Scientist: Which surface of the target, a WbqC family protein from Fulvivirga, does this 94-residue minibinder cover?

The target sequence is: MKSSESDTLLIDLHYLPGIEYIVNIRQFDCIILEVNEYFVKQTFRNRCYILGANGILPLYVPVLGGRRKVIMKDLQIDHDQKWLNNHWRAIQSAYGKAPFYEFYIDYFEKAFHTREKYLVDLNFKLLTLCLDLLGLKKKVVFTEKYEKCPDSSWSDFRSLIHPKTAFANRTFYQPSPYPQLFGKDFVPALSILDLLLCEGPNSNTIVSNSTLAL

The starting binder is: MSARERRRRETLEILREIREDFLRSENELDRETRYEILEGVRELFARLGDDDPRFLRRLEGLRSYVRSKDFRSELFKEFMVKLVEKMIEHAERQ

Predicted structure:
């Protein structure tokens, strides 16, 4: 399939999406978010990675009924767990000294304080914020129903970006290093939050440079 | 006046001019304003001391925004004004 002939990406909706996710969104004019699929546990749908003093730290949004067949748009966040406080403390600890922390953090705090009931609404709000902060203008729509075999002209990336498999050679992503707060070696494929807080307005350039050269 | 104090004063003057240029602009910088800000940014790089990686990173971010032809955001004017204001606060303490 020739991706240059398709302006439309079909992809699952991730929590605080990774740099790889954003790199791939950048390649397309129209983004269709799959919200009518069943939730898949142990994926980026409710997990992201940040970098703290002790290395890579997963942040996990707990969900109600995630062990059952629940359609993503119906999946509720388990607010009885203190996940929001835990994520916030982890982000503050990891990025409090980042060059752009104080400029971005209020936008993210505001987005989290709406306390969305549904995971899709949280993920979409955070994605929209990230795209706006990166200056990436995309037409973003939701699926209306689940299609196992969608329009063949679309690039179908559903479940392709996955934490259990290596990122190499699966998408357009090829990491472009940038200074991070911790560790001596660059850690690729983290949440876009790592890039925004470390690089600020230069983040769009890093996303652009993180495209596989062919 | 010492070389350090002169450099600090000049840095503040440049940053304040850049701040006013953003404040007078909408979400898009016209060509002349963009050129003036980039000239100011070049002068700021020339005046950097060795000891401020956070200021350097912020200055690099400012340059990247002003150079970008396709990089625009509804939130970014407010962000850029805040960024320059924090750079001013930093320079005032030096």
């Amino acid at each position: 399939m020739k991706s240059s002939e398709s302006d439309t990406l079909l992809i699952d909706l991730h929590y605080l999406p990774g740099i790889e996710y954003i790199v791939n969104i950048r390649q397309f004019d129209c983004i269709i978010l799959e919200v009518n699929e069943y939730f898949v546990k142990q994926t980026f749908r409710n997990r992201c990675y940040i970098l703290g003093a002790n290395g890579i730290l997963p942040l996990y949004v707990p969900v109600l009924g995630g062990r059952r067949k629940v359609i993503m748009k119906d999946l509720q966040i388990d607010h009885d767990q203190k996940w929001l406080n835990n994520h916030w403390r982890a982000i503050q600890s990891a990025y409090g000294k980042a060059p752009f922390y104080e400029f971005y953090i209020d936008y993210f705090e505001k987005a989290f304080h709406t306390r969305e009931k549904y995971l899709v609404d949280l993920n979409f709000k955070l994605l929209t914020l990230c795209l706006d902060l990166l200056g990436l203008k995309k037409k973003v729509v939701f699926t209306e129903k689940y299609e196992k075999c969608p329009d063949s002209s679309w690039s179908d990336f559903r479940s392709l970006i996955h934490p259990k498999t290596a990122f190499a050679n699966r998408t357009f992503y090829q990491p472009s290093p940038y200074p991070q707060l911790f560790g001596k070696d660059f850690v690729p494929a983290l949440s876009i939050l790592d890039l925004l807080l470390c690089e600020g307005p230069n983040s769009n350039t890093i996303v652009s440079n993180s495209t596989l050269a062919l | 006046m010492s070389a350090r104090e002169r450099r600090r004063r000049e840095t503040l003057e440049i940053l304040r001019e850049i701040r006013e240029d953003f404040l007078r602009s909408e979400n898009e910088l016209d060509r002349e304003t963009r050129y003036e800000i980039l000239e100011g940014v070049r002068e700021l790089f020339a005046r950097l001391g060795d000891d401020d990686p956070r200021f350097l990173r912020r200055l690099e971010g400012l340059r990247s925004y002003v150079r970008s032809k396709d990089f625009r955001s509804e939130l970014f004017k407010e962000f850029m004004v805040k960024l320059v204001e924090k750079m001013i606060e930093h320079a005032e303490r030096q």

Colleague: It covers a hydrophobic patch formed by target Pro99, Phe100, Phe103, Tyr104, Leu133 and Pro201, alongside acidic Glu102 and Glu199 and polar Asn202. The binder meets it with helix 3, helix 4 and the loop between them. All the structures and outcomes we discuss are computed predictions, not measurements.

Scientist: With the starting binder as the reference, what does Arg57Ala do?

Colleague: Binder Arg57, in helix 3, touches target Pro99 and Pro179, hydrogen-bonds to the Cys198 backbone and forms a salt bridge with Glu199. The alanine design ranks better and becomes the reference. Ala57 keeps only the Pro99 contact. Elsewhere, binder Tyr65 reaches target Pro201, binder Glu60 comes near target Glu199, and some contacts with target Asp132 disappear. These changes don't readily explain the gain.

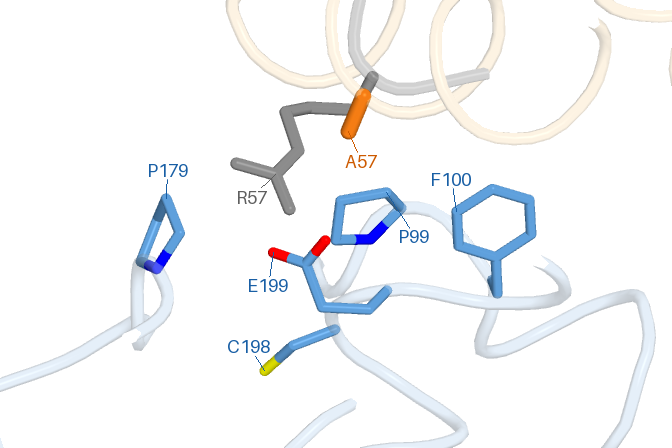
Arg57Ala near target Pro99, Pro179 and Glu199, with the old side chain gray, the new one orange and target residues blue. The close-ups each come from a single predicted structure, whose polar contacts are dashed; the text follows the consensus of the predictions, so the two can differ.

Scientist: What about Lys82Leu, in helix 4?

Colleague: The lysine lies against target Phe103 and hydrogen-bonds to the backbone of target Glu102. With leucine the design ranks worse, so lysine stays. Leucine still touches Phe103, but its side chain cannot donate a hydrogen bond. That loss may contribute, along with binder Phe71 losing target Leu134 and Pro201, despite new polar contacts elsewhere.

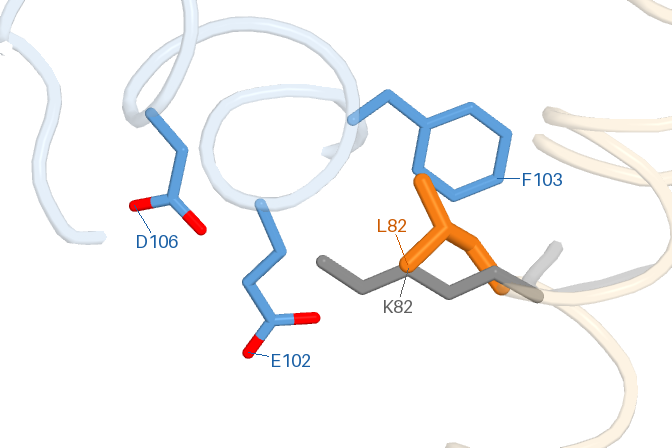
Lys82Leu beside target Glu102, Phe103 and Asp106.

Scientist: How does Glu60Arg fare?

Colleague: Binder Glu60, in helix 3, holds its negative charge close to target Glu199. Arginine ranks better and is carried forward. It forms a salt bridge with Glu199 and rests against target Pro179 and Asn202. Turning repulsion into attraction is the likely benefit.

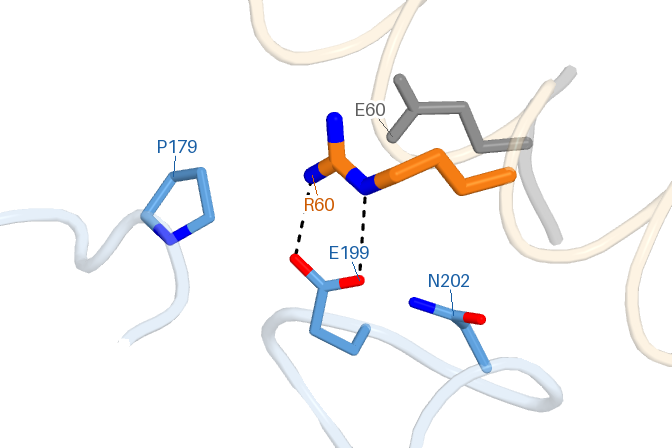
Glu60Arg with target Pro179, Glu199 and Asn202.

Scientist: And Arg60Thr at the same position?

Colleague: This replaces the arginine that pairs with target Glu199 and touches Pro179 and Asn202. The design ranks worse, and the reference keeps Arg60. Threonine retains only the Asn202 contact, suggesting that a long, positive side chain offers more than simply removing the acid.

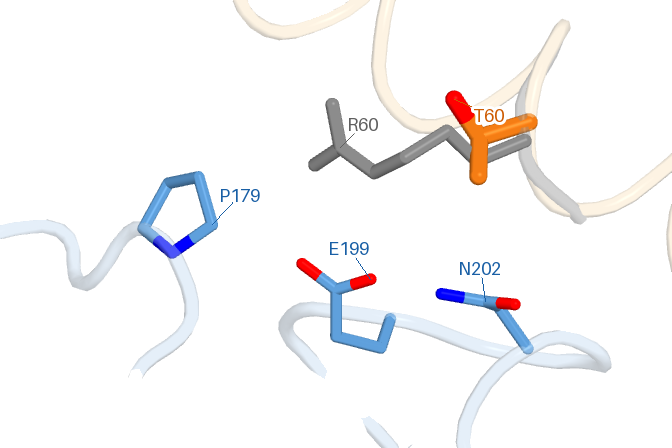
Arg60Thr with target Pro179, Glu199 and Asn202.

Scientist: What happens with Arg54Trp?

Colleague: In the reference, Arg54 of helix 3 touches target Pro99 and pairs with target Glu102. Tryptophan ranks far worse and is dropped. The binder has no reliable predicted placement, so there are no new contacts to interpret. The rigid ring may be hard to accommodate here.

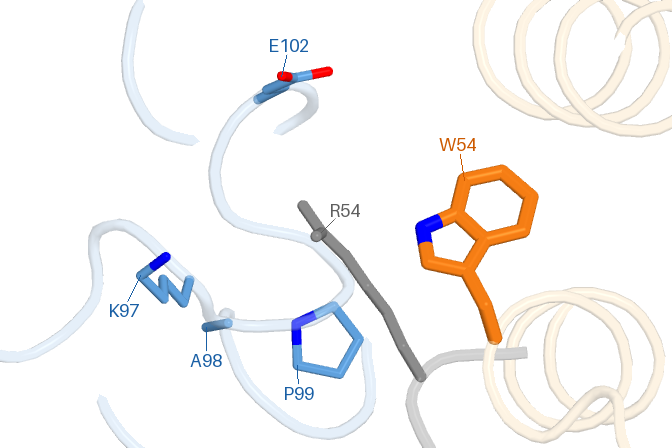
Arg54Trp near target Lys97, Pro99 and Glu102.

Scientist: And the same substitution a turn along the helix, Arg58Trp?

Colleague: Binder Arg58 hydrogen-bonds to the backbone of target Pro99, touches Phe100 and forms a salt bridge with Glu102. This design ranks better and is the new reference. Trp58 gives up the salt bridge but keeps the hydrogen bond and lies against both Pro99 and Phe100. An indole probably suits this spot because it combines a hydrogen-bond donor with a broad nonpolar face. Hydrogen bonds also appear from binder Arg54 to the target Lys97 backbone and from binder Ser64 to target Thr205.

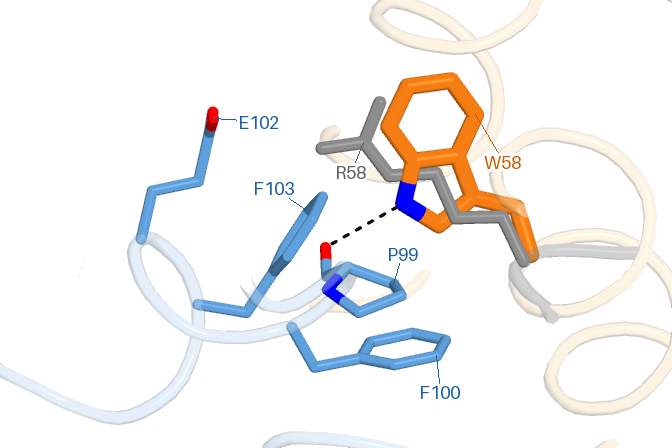
Arg58Trp among target Pro99, Phe100, Glu102 and Phe103.

Scientist: What does Arg72His do in the binder's loop?

Colleague: Arg72 only grazes target Gly135 and Lys137. The design ranks about the same, leaving the reference unchanged. Histidine makes no lasting target contact, and binder Lys82 loses its hydrogen bond to target Glu102. Position 72 seems to contribute little with either side chain.

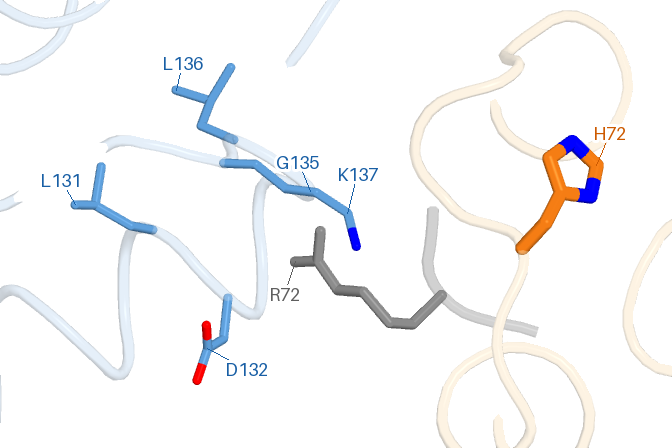
Arg72His near target Asp132, Gly135 and Lys137.

Scientist: How does Arg60Glu compare, now that Trp58 is present?

Colleague: Here binder Arg60 pairs with target Glu199 and touches Asn202. Restoring the starting glutamate ranks far worse, so arginine remains. Like charges are neighbors again, while binder Arg54 loses target Pro99 and binder Ser64 loses its bond to target Thr205. This supports the idea that position 60 should complement the target's negative charge.

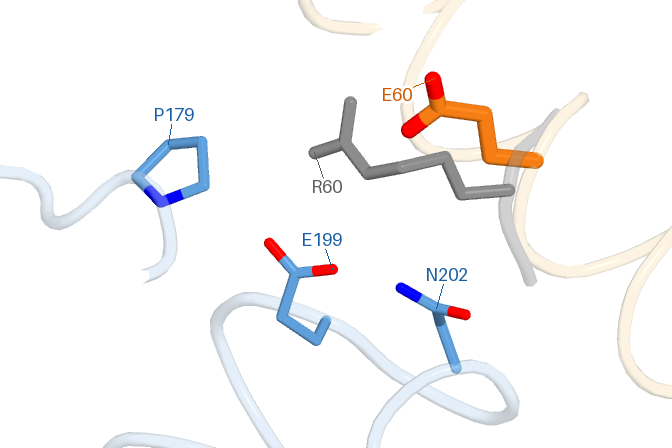
Arg60Glu with target Pro179, Glu199 and Asn202.

Scientist: What comes of Lys82Phe?

Colleague: The reference lysine contacts target Phe103 and bonds to the Glu102 backbone. Phenylalanine ranks far worse and is not kept. It touches both residues without the hydrogen bond, and binder Phe79 loses target Phe100. As with leucine, nonpolar contact seems a poor substitute for a flexible, charged donor. The bond alone may not explain it, since the Arg72His design loses it without a clear penalty.

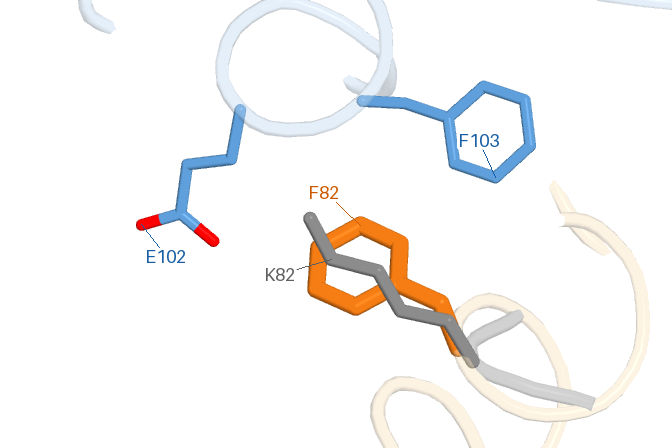
Lys82Phe beside target Glu102 and Phe103.

Scientist: What about Leu48Ala + Ser64Ala + Lys82Arg?

Colleague: Binder Leu48 sits in a loop with no persistent target contact. Ser64, in helix 3, touches target Asn202 and hydrogen-bonds to it and Thr205, while Lys82 meets target Glu102 and Phe103 as before. The combination ranks better, and all three mutations enter the reference. Ala48 stays out of the interface, Ala64 touches Asn202 without the hydrogen bonds, and Arg82 preserves the lysine's contacts. Serine's bonds appear dispensable in this setting, but no single mutation can take the credit.

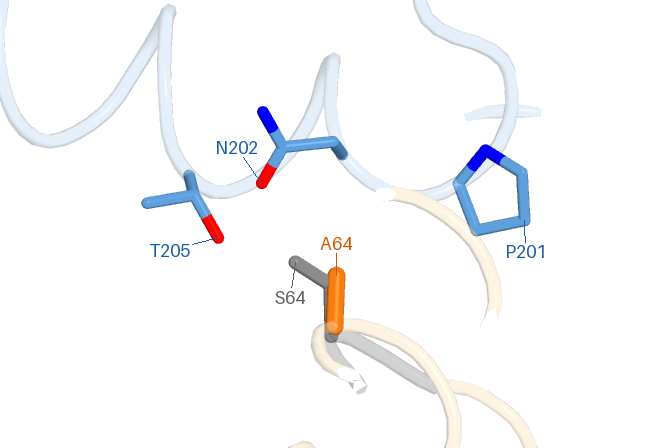
Ser64Ala with target Pro201, Asn202 and Thr205.

Scientist: Where does Lys86Leu land?

Colleague: Binder Lys86, in helix 4, lies against target Glu102 and Phe103 and forms a salt bridge with the glutamate. The design ranks far worse, so Lys86 is retained. Leucine keeps Phe103 but loses Glu102 entirely, and binder Ala64 gains target Pro201. The missing charge pair is the likely cost.

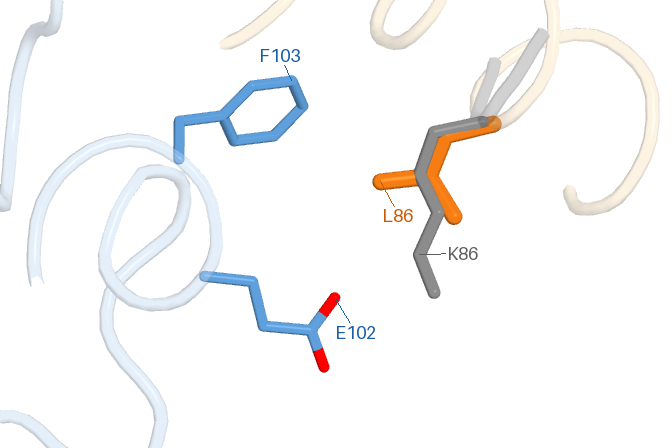
Lys86Leu beside target Glu102 and Phe103.

Scientist: And Ala64Leu + Tyr65Met + Asp70Glu?

Colleague: In helix 3, Ala64 touches target Asn202 and Tyr65 just brushes target Pro201. In the loop, Asp70 contacts target Gly135 and hydrogen-bonds to Asn204. Together the mutations rank far worse, and none is kept. Leu64 still touches Asn202, Met65 settles against Pro201, and Glu70 keeps Gly135 but loses the hydrogen bond. That loss or the added bulk at 64 could be responsible; this design cannot separate the effects.

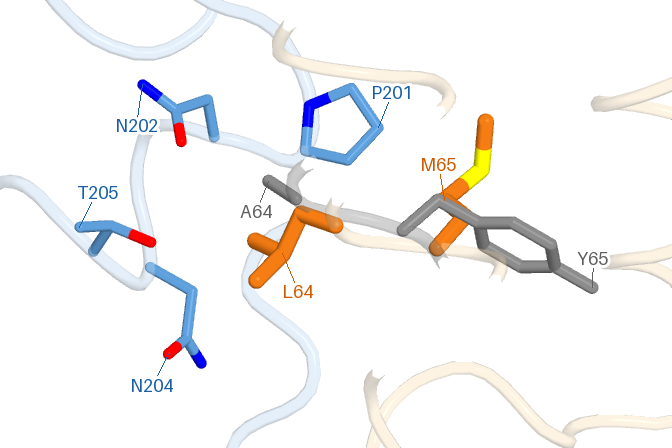
Ala64Leu + Tyr65Met near target Pro201, Asn202, Asn204 and Thr205.

Scientist: What does Leu83Phe change?

Colleague: Binder Leu83, in helix 4, nestles against target Phe100 and Phe103. With phenylalanine the design ranks far worse, and leucine stays. The ring touches the same residues, and some new contacts form elsewhere, but binder Arg60 loses target Glu199 and Asn202, and binder Arg54 loses target Pro99. The larger side chain may shift how helix 3 sits on the target.

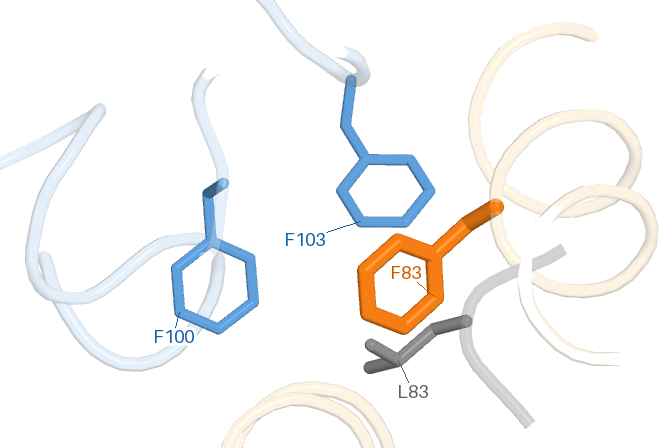
Leu83Phe with target Phe100 and Phe103.

Scientist: How about Trp58Ala + Arg60Val + Arg82Val?

Colleague: Trp58 covers target Pro99 and Phe100, Arg60 reaches target Pro179, Glu199 and Asn202, and Arg82 meets target Glu102 and Phe103. This design ranks far worse, and the reference stands. No trustworthy arrangement of the complex emerges. Removing an aromatic face, a salt bridge and hydrogen-bond donors at once plausibly takes away too much, though each mutation's share is unknown.

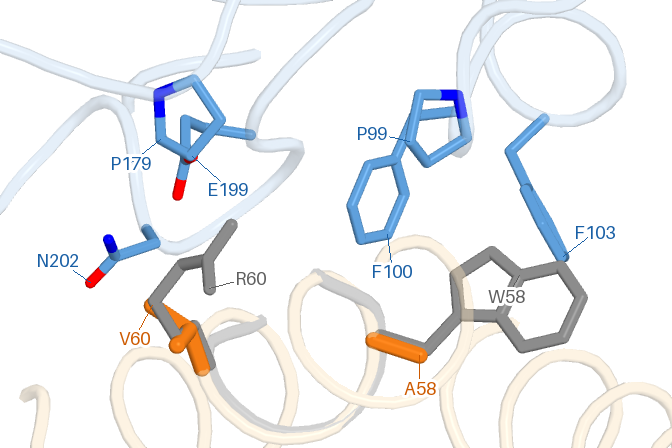
Trp58Ala + Arg60Val laid onto the reference pose, near target Pro99, Phe100, Pro179 and Glu199.

Scientist: What is the result of Arg54Ala?

Colleague: Binder Arg54 now hydrogen-bonds to the target Lys97 backbone and touches Pro99. Alanine ranks about level with the reference, which keeps arginine. Ala54 only skims Pro99, so the arginine's contacts seem to add little. The earlier tryptophan result therefore probably reflects the added ring more than the lost arginine.

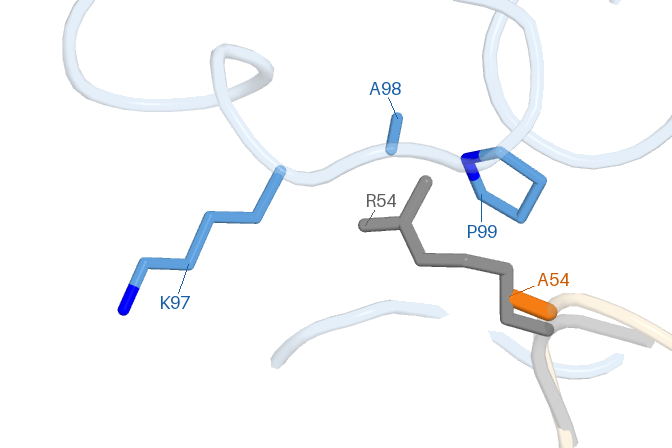
Arg54Ala near target Lys97, Ala98 and Pro99.

Scientist: And Gly61Asp?

Colleague: Binder Gly61, in helix 3, lightly contacts target Phe100, Glu199, Pro201 and Asn202. Aspartate ranks far worse, so glycine remains. The binder's position becomes too uncertain to read contacts from. Glycine probably lets the helix approach closely, whereas aspartate would crowd the spot and put a negative charge near Glu199.

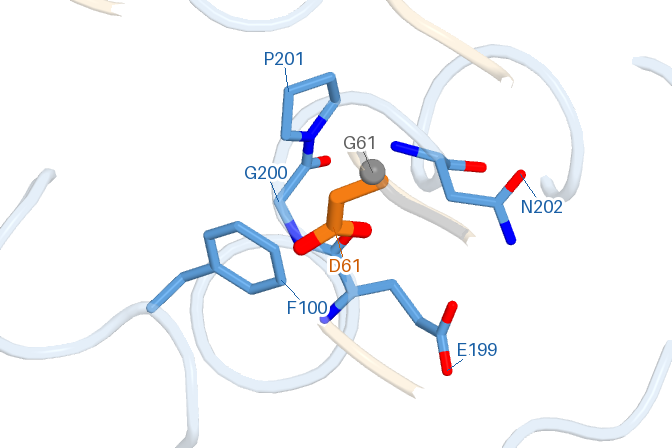
Gly61Asp laid onto the reference pose, among target Phe100, Glu199, Pro201 and Asn202.

Scientist: What happens with Arg60Tyr + Ala64Val + Arg82Tyr?

Colleague: Arg60 supplies the salt bridge to target Glu199, Ala64 touches target Asn202, and Arg82 bonds to the target Glu102 backbone beside Phe103. The combination ranks far worse and is set aside. Its predicted placement is unreliable. Losing both positive charges fits the earlier results at 60 and 82, but valine's branching, which helices tend to disfavor, could also matter.

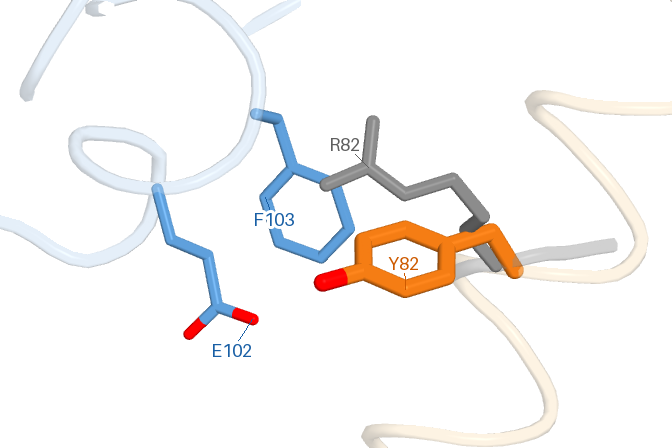
Arg82Tyr laid onto the reference pose, beside target Glu102 and Phe103.

Scientist: Which design is best overall?

Colleague: The one carrying Leu48Ala + Arg57Ala + Arg58Trp + Glu60Arg + Ser64Ala + Lys82Arg. It ranks far better than the start, and its interface is predicted with confidence.

Its sequence is: MSARERRRRETLEILREIREDFLRSENELDRETRYEILEGVRELFARAGDDDPRFLAWLRGLRAYVRSKDFRSELFKEFMVRLVEKMIEHAERQ

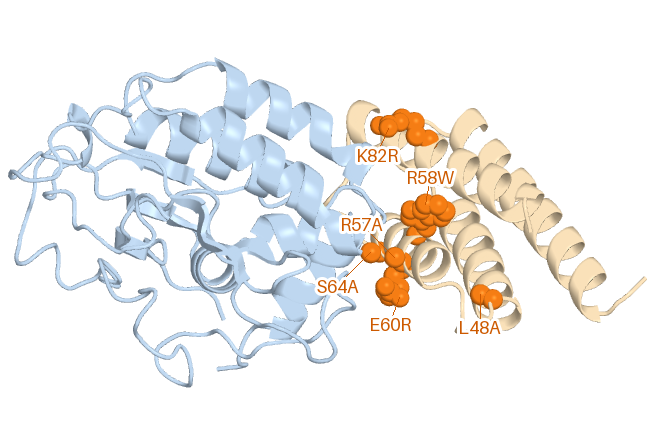
The whole final complex, with the target pale blue, the binder pale orange and side chains that differ from the start as orange spheres.

Scientist: So what does this target want from a binder?

Colleague: The predictions favor a closely fitted hydrophobic center with positive side chains around it. Binder Trp58 covers target Pro99 and Phe100 while donating a hydrogen bond to the backbone, and binder Leu83 fits against target Phe100 and Phe103. Binder Phe71, Leu75, Phe76 and Phe79 extend that nonpolar face, though no mutation tests them.

Around it, they favor arginine at binder position 60 for target Glu199, lysine at 86 for the charge of target Glu102, and arginine or lysine at 82 for its backbone. Helix 3 appears to suit small residues where it approaches the target: alanine at 57, glycine at 61 and, less certainly, alanine at 64. The binder's arginines at 54 and 72 seem to carry little.

The predictions disfavor acids at binder positions 60 and 61, tryptophan at 54, phenylalanine at 83, and trading the positive side chains at 82 or 86 for hydrophobic ones, even with a target aromatic ring right beside them.